# Mutating a minibinder against a Roseivirga DUF1569 protein

The target is a DUF1569 domain-containing protein from Roseivirga.

Target sequence: MDKHFDKIESLIPLRDSLNAEVSKSDVAWHIDHMLKVVNKIYDSLSSSDPTEYKYQFSLARPFVFLWGDFPRGIATSPKVVLPPDNINTADIYTQLKEARDKMDRFDELPKKSFFYHFAFKNLNRRRTKRFIEVHTKHHLKIIRDILKS

Starting minibinder: LDDVLRRIATVLFRMEMIAQQAAENNGIDHQDMGKGGRPDLSYFSPEARRAYLDLAREFRRLYREFIRELRRELRNQ

This is the structural model for those sequences.
């Protein structure tokens, strides 16, 4: 994740870039969204009770994790990870610092820490780390496509 | 291979979104929608059920295509 956070930080100066053929949202939206997802998922894992973890079958998970990307333009993100209408650069830097600190401590969480995803069901610590990686790569690919002339 | 995986992921995500919406429309938690990863279709409107089942049929078609493409790639190793 460190390489992804370094990439995100390097993109902050380009925050207002937009390409409506690629995304209805600008670079700032994707950056803020990625960081909210990392921070919120870490908080969900940290607050979960590992003794309550139950494996749940998900048909979608193996295909998405094998593909290494997410479908574009079909899923609606939960409100708690939606960026505000006015995204402050200072808030991006605050969220980036939090995300780095949390991911540095990620492996200190219990192995059966988990969060629930509507498509992938219960994800333990290891599968959640893969989810965060795929989700971050997905939005970085969208930003790359926005910035192509 | 990546294109068929993208199509499969798209179909499966749409199916999960339909199930999630059906849970919300009935005031229940999506985790309680069904057992073994299969939603209880009795919570679906007729339109949502039809859309869901059409997508399930398309998934089975794409899965066969995925297996054919995978076998072709392994033979060409």
């Amino acid at each position: 994740m460190d390489k992804h956070f370094d990439k995100i930080e390097s993109l902050i100066p380009l925050r207002d870039s937009l390409n409506a053929e690629v995304s209805k949202s600008d670079v700032a939206w994707h950056i803020d969204h990625m960081l909210k997802v990392v921070n919120k998922i870490y908080d969900s894992l940290s607050s979960s009770d590992p003794t309550e973890y139950k494996y749940q079958f998900s048909l979608a998970r193996p295909f998405v994790f094998l593909w290494g990307d997410f479908p574009r333009g079909i899923a609606t993100s939960p409100k708690v990870v939606l960026p505000p209408d006015n995204i402050n650069t200072a808030d991006i830097y605050t969220q980036l610092k939090e995300a780095r600190d949390k991911m540095d401590r990620f492996d200190e969480l219990p192995k059966k820490s988990f969060f629930y995803h509507f498509a992938f069901k219960n994800l333990n610590r290891r599968r959640t780390k893969r989810f965060i990686e795929v989700h971050t790569k997905h939005h970085l690919k969208i930003i790359r496509d926005i910035l192509k002339s | 291979l990546d294109d068929v995986l993208r199509r499969i992921a798209t179909v499966l995500f749409r199916m999960e979104m339909i199930a999630q919406q059906a849970a919300e429309n009935n005031g229940i938690d999506h985790q309680d929608m069904g057992k073994g990863g299969r939603p209880d279709l009795s919570y679906f409107s007729p339109e949502a059920r039809r859309a869901y089942l059409d997508l399930a049929r398309e998934f089975r078609r794409l899965y066969r295509e995925f297996i054919r493409e995978l076998r072709r790639e392994l033979r060409n190793q």

All structures here are computer models, and every effect on binding is predicted by evaluating them rather than measured.

## The two helices at target F63 and W67

Step 1 combines L5Y in the binder's first helix with F59L in its second, and the modelled interface deteriorates sharply. In the starting design, L5 rests against target L66 and W67, and F59 against target L59 and F63. The variant cannot be placed reliably, so its contacts are unknown, though disturbing both sides of one hydrophobic patch is a plausible cause. The starting design remains the reference, the best so far and the basis for the next mutations.

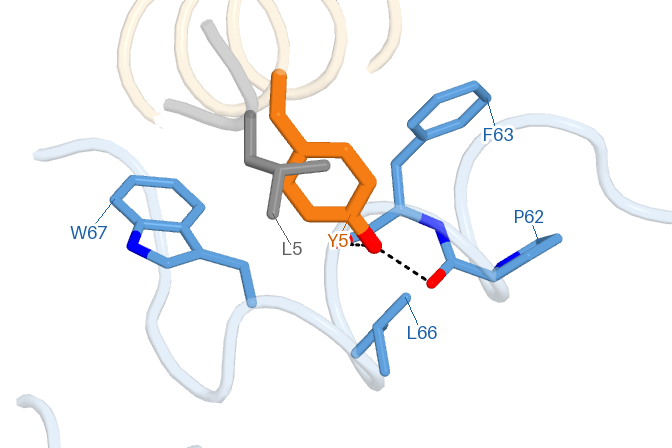
L5Y is shown with the old side chain in gray, the new one in orange, and target P62, F63, L66 and W67 in blue. Throughout, dashed lines are the polar contacts of just the one model drawn; the text goes by what most predictions agree on, which may be fewer bonds.

Step 2 pairs D2Q with F59S and gives a poorer predicted binder. Q2, at the start of the first helix, forms a hydrogen bond to the backbone of target W67, a residue that D2 only grazes. The small, polar S59, however, gives up target L59 and F63. The lost packing probably outweighs the new bond, and neither mutation is kept.

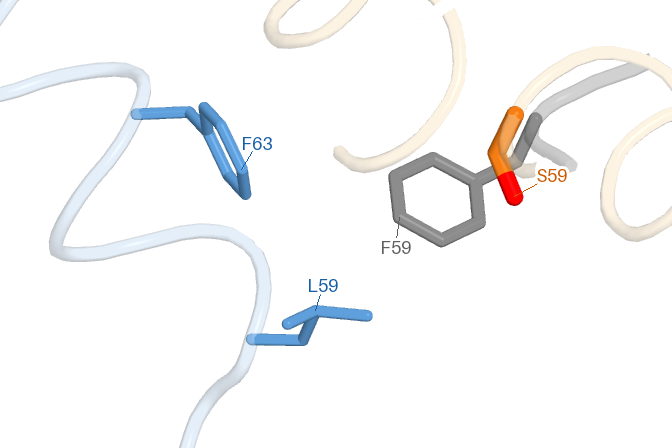
F59S is shown beside target L59 and F63.

Step 3 makes A9S alone in the first helix, and the prediction is essentially unchanged. Alanine touches target W67 and P71, whereas serine touches V64 and W67; binder F13 also loses target I74. One small side chain seems to serve as well as the other here, and the reference stands.

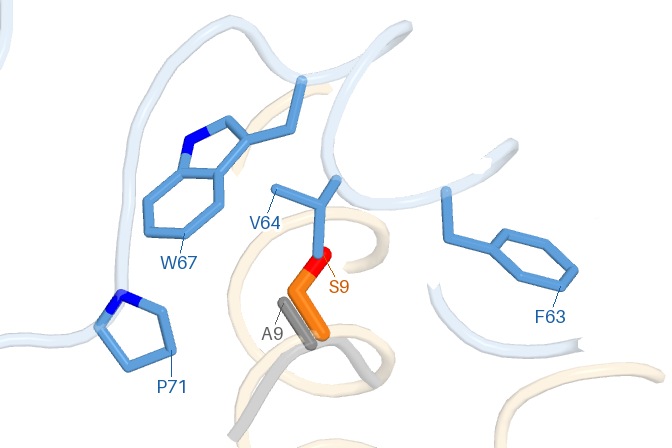
A9S appears among target F63, V64, W67 and P71.

## The first helix along target W67, P71 and I74

In step 4, L12M and F13L together come out far behind in the prediction. M12 keeps target L59 and A60 but loses F63. Binder F13 spans target V64, P71, I74, A75, F118, A119 and F120, of which L13 retains only P71 and F120. Both replacements are hydrophobic, so the likely problem is shape, although their effects cannot be separated. Both are discarded.

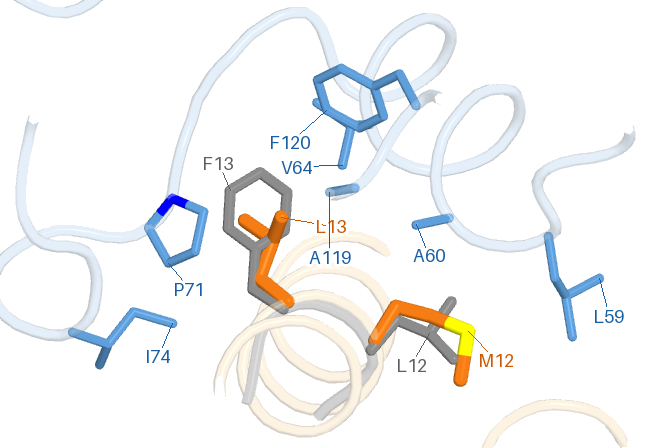
L12M and F13L are drawn with target L59, A60, V64, P71, I74, A119 and F120.

Step 5, R6L, is predicted to destabilize the complex. Either side chain lies against target W67, while the neighbors shift: binder L5 gains target F63, and target I74 trades binder F13 for T10. These contacts do not clearly explain the loss. Arginine, which stays, may suit the tryptophan because its flat, charged end can interact with an aromatic ring.

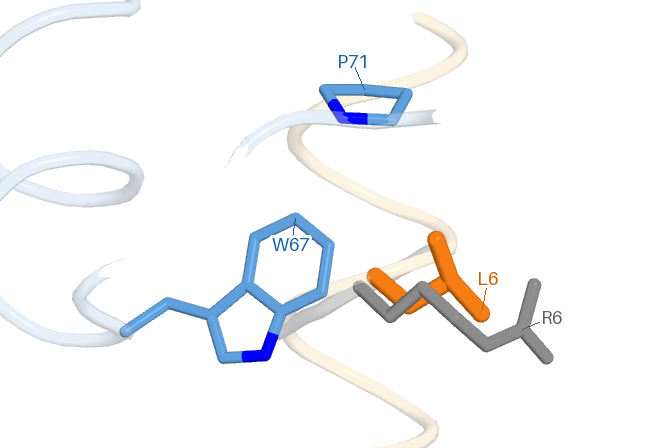
R6L is shown next to target W67 and P71.

Step 6 introduces F13P along with G37F in the binder's loop, and the result is a much poorer predicted binder. In the reference, F13 is well surrounded by target residues, while G37 just brushes target F57. No dependable arrangement emerges for the variant, which is dropped. Proline lacks the backbone hydrogen needed for helical bonding and may distort the first helix, but G37F could also contribute.

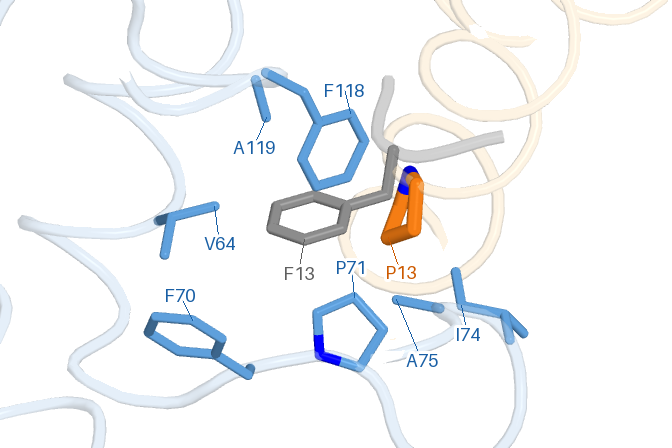
F13P, overlaid on the reference pose, is shown with target V64, F70, P71, I74, A75, F118 and A119.

With F13I in step 7, the modelled interface improves. I13 keeps target V64, P71 and I74, and in this model lets go of A75, F118, A119 and F120. A smaller footprint does not itself explain a gain; perhaps the compact isoleucine, branched close to the backbone, fits with less strain than the ring. This variant becomes the reference.

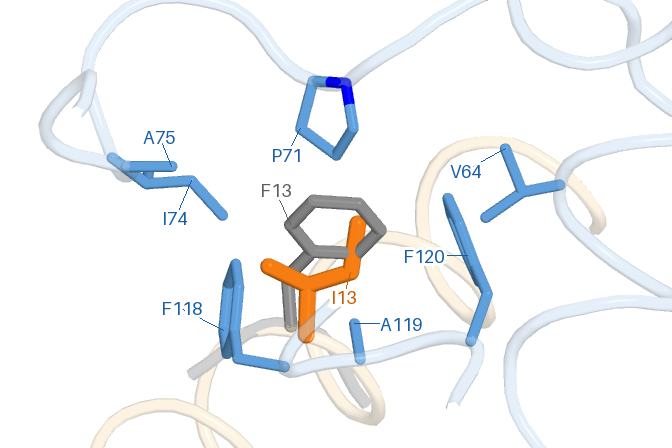
F13I is drawn among target V64, P71, I74, A75, F118, A119 and F120.

## Around the target helix from F63 to W67

Step 8 joins L5F to R6K, a pair predicted to destabilize the complex severely. K6 still meets target W67, and F5 adds target F63 to the leucine's partners, L66 and W67. Meanwhile, binder F59 and F66 both lose target F63. The larger ring may crowd the second helix away, though the lysine could share the blame. The reference is unchanged.

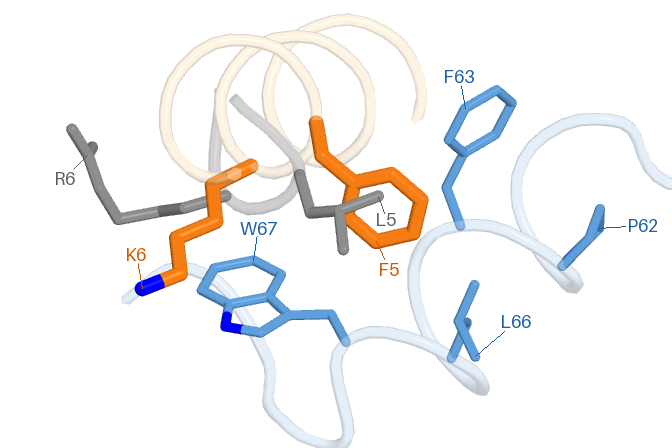
L5F and R6K appear with target P62, F63, L66 and W67.

Step 9 makes A9S together with R64P in the second helix, and comes out ahead in the prediction. Where A9 now touches only target W67, S9 lies against V64 and W67 and hydrogen-bonds to the backbone of target F63 and V64. Binder position 64 has no persistent target contact before or after. Since A9S is neutral in step 3, the gain could reflect the presence of I13, an indirect effect of the proline, or both. Both mutations enter the reference.

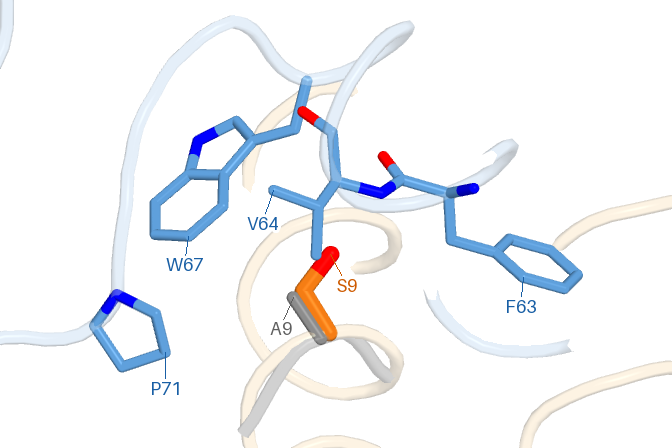
A9S is shown facing target F63, V64, W67 and P71.

In step 10, S9P and F66L make the modelled interface deteriorate greatly. P9 touches target F63, V64 and W67, but has no hydroxyl to continue the serine's hydrogen bonds. On the second helix, the leucine at position 66 keeps target F63 and loses target L66. Lost bonds, helix strain and thinner packing may all play a part, and the pair is set aside.

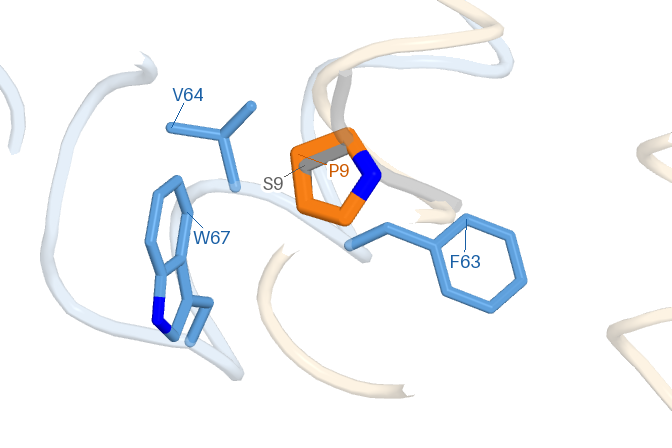
S9P is drawn beside target F63, V64 and W67.

Step 11 changes both ends of the first helix with L5A and Q20M, yielding a far poorer predicted binder. M20 touches target F118 just as glutamine does, but A5 loses target L66 and retains only W67. Binder L1 and D2 now engage target W67 while R6 leaves it, and S9 loses target V64. This suggests that the helix shifts without the leucine's bulk. Neither mutation is carried forward.

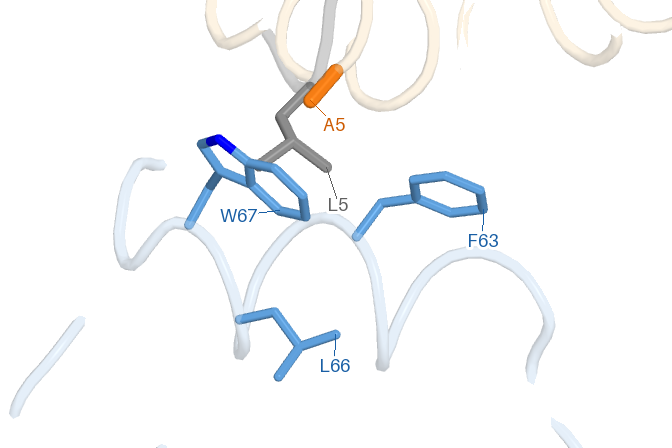
L5A appears with target F63, L66 and W67.

## The loop at target Y116 and K121, and the helical contacts

Step 12 places H30N and G34Y in the binder's loop, and they are predicted to stabilize the complex. H30 hydrogen-bonds to target Y116 and touches F118; N30 preserves both interactions, adds packing against Y116 and bonds to target K121. Y34 also hydrogen-bonds to K121 and lies against it, where glycine makes no lasting contact. Polar groups seem well matched to this lysine, although neither mutation can be credited alone. The reference takes both.

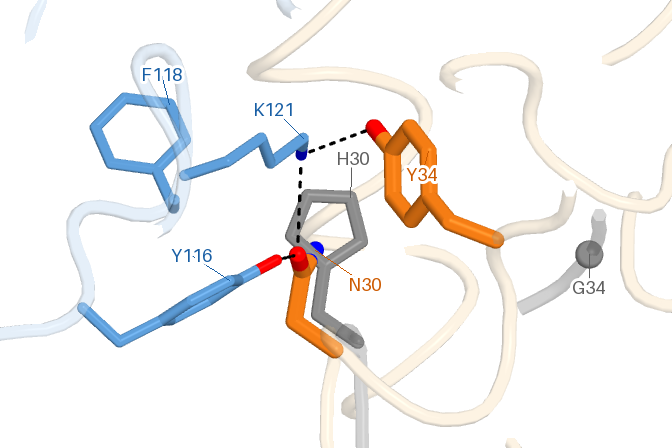
H30N and G34Y are shown with target Y116, F118 and K121.

Step 13, L5E with Y34L, falls far behind in the prediction. The variant's position on the target is too uncertain to assign contacts. Glutamate would bring a charge to where L5 meets the hydrophobic target L66 and W67, and leucine cannot reproduce the hydrogen bond from Y34 to target K121. Either change could be costly, and neither is adopted.

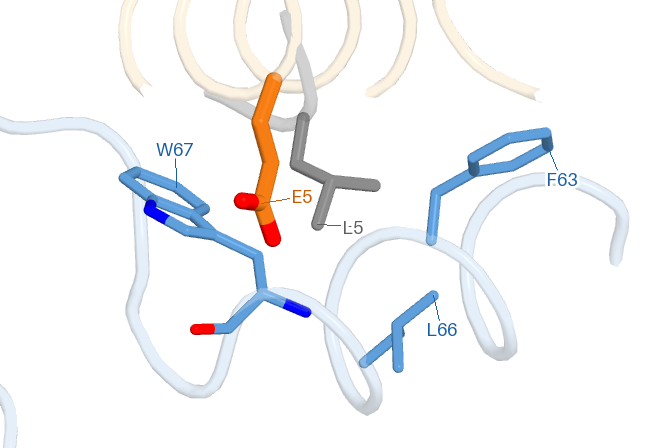
L5E, superimposed on the reference pose, is drawn with target F63, L66 and W67.

Step 14 makes the single mutation F59R, and the modelled interface deteriorates. R59 still reaches target L59 but not F63. Farther along the second helix, binder Y63 loses target F63, and binder F66 loses target L66. The phenylalanine thus appears to help seat this helix on the hydrophobic patch, and it is retained.

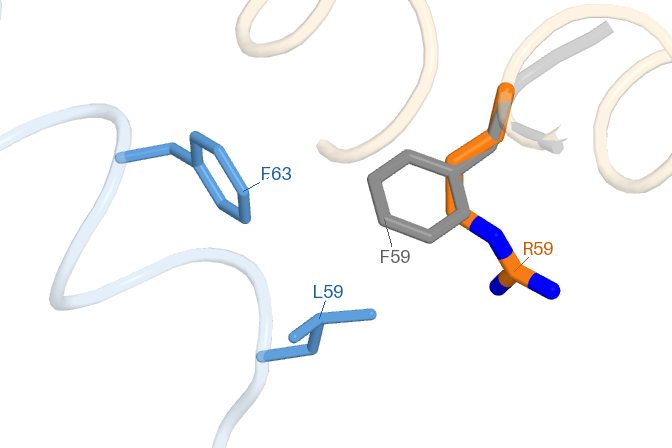
F59R appears beside target L59 and F63.

In step 15, I13L and N30F produce a poorer predicted binder. In the current reference, I13 touches target V64, P71, I74 and F120; leucine exchanges I74 for A60. F30 merely skims target K121, giving up the asparagine's hydrogen bonds and its packing against target Y116 and F118. The lost polar contacts are a likely cause, possibly alongside the altered branching at position 13. The reference holds.

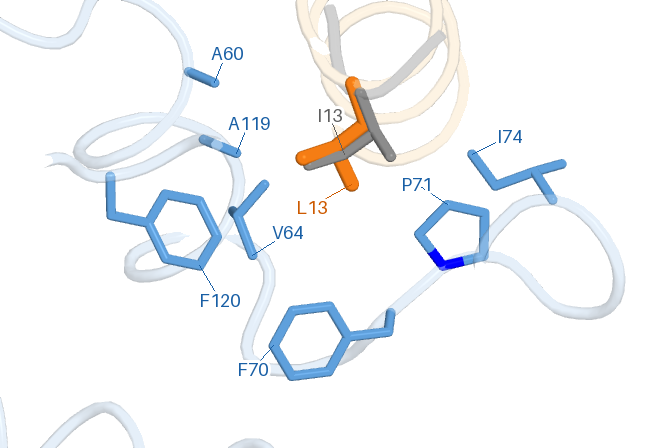
I13L is shown among target A60, V64, F70, P71, I74, A119 and F120.

Step 16 makes Q31R in the loop and comes out about level in the prediction. Glutamine and arginine both rest against target Y116, and the added charge finds no new partner, which may explain the indifference. Q31 stays.

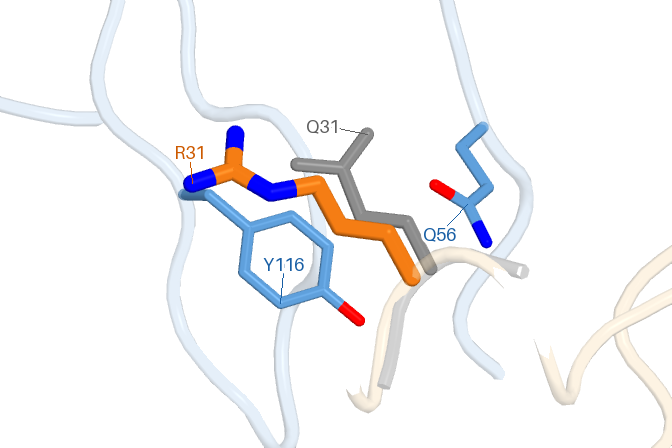
Q31R is drawn with target Q56 and Y116.

Step 17 combines R6K with F59L and is predicted to destabilize the complex. K6 maintains contact with target W67, but the leucine at binder position 59 loses target F63 and scarcely reaches target L59. Although binder L5 gains target F63, binder Y63 and F66 lose the same partners as in step 14. That resemblance points to the missing ring, without excluding an effect of R6K. Neither mutation is kept.

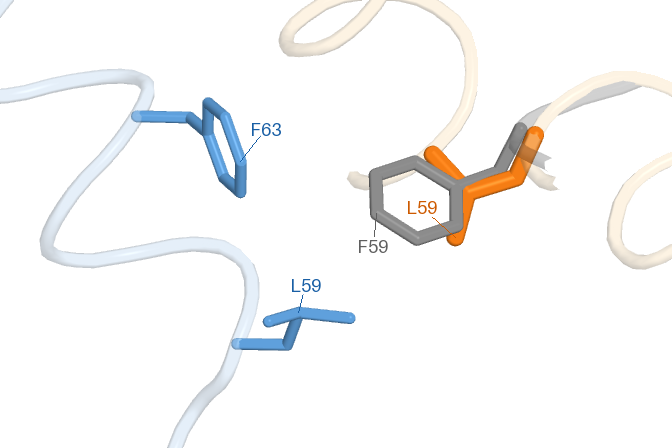
F59L is shown next to target L59 and F63.

## The whole interface

The best design is the reference from step 12, carrying A9S, F13I, H30N, G34Y and R64P. It is a far better predicted binder than the starting design, and its interface is modelled with confidence.

Final minibinder: LDDVLRRISTVLIRMEMIAQQAAENNGIDNQDMYKGGRPDLSYFSPEARRAYLDLAREFRRLYPEFIRELRRELRNQ

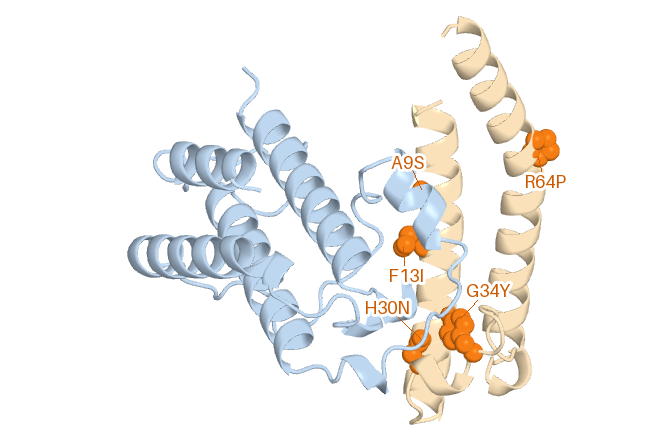
The final complex is shown with the target in pale blue, the binder in pale orange, and side chains that differ from the start as orange spheres.

The predictions favor a binder that covers target L59, F63, L66 and W67 from both helices. Binder L5, I8 and L12 supply aliphatic packing on one side, with R6 against target W67, while F59, Y63 and F66 supply aromatic rings on the other. Position 9 suits a small residue, though the serine's bonds to the target backbone do not appear in the final model. Position 13 does best with isoleucine against target V64, P71, I74 and F120.

Farther along, binder E16, M17 and Q20 surround target F118, and E16 forms a salt bridge with target K121. In the loop, the predictions favor the hydrogen-bonding pair N30 and Y34 near target Y116 and K121, while position 31 accepts glutamine or arginine.

The predictions argue against replacing F59 or R6, each of which fares worse even when mutated alone. On the weaker evidence of paired mutations, they also disfavor changing the size or charge of L5, putting proline at position 9 or 13, and exchanging the polar groups at positions 30 and 34 for purely hydrophobic ones.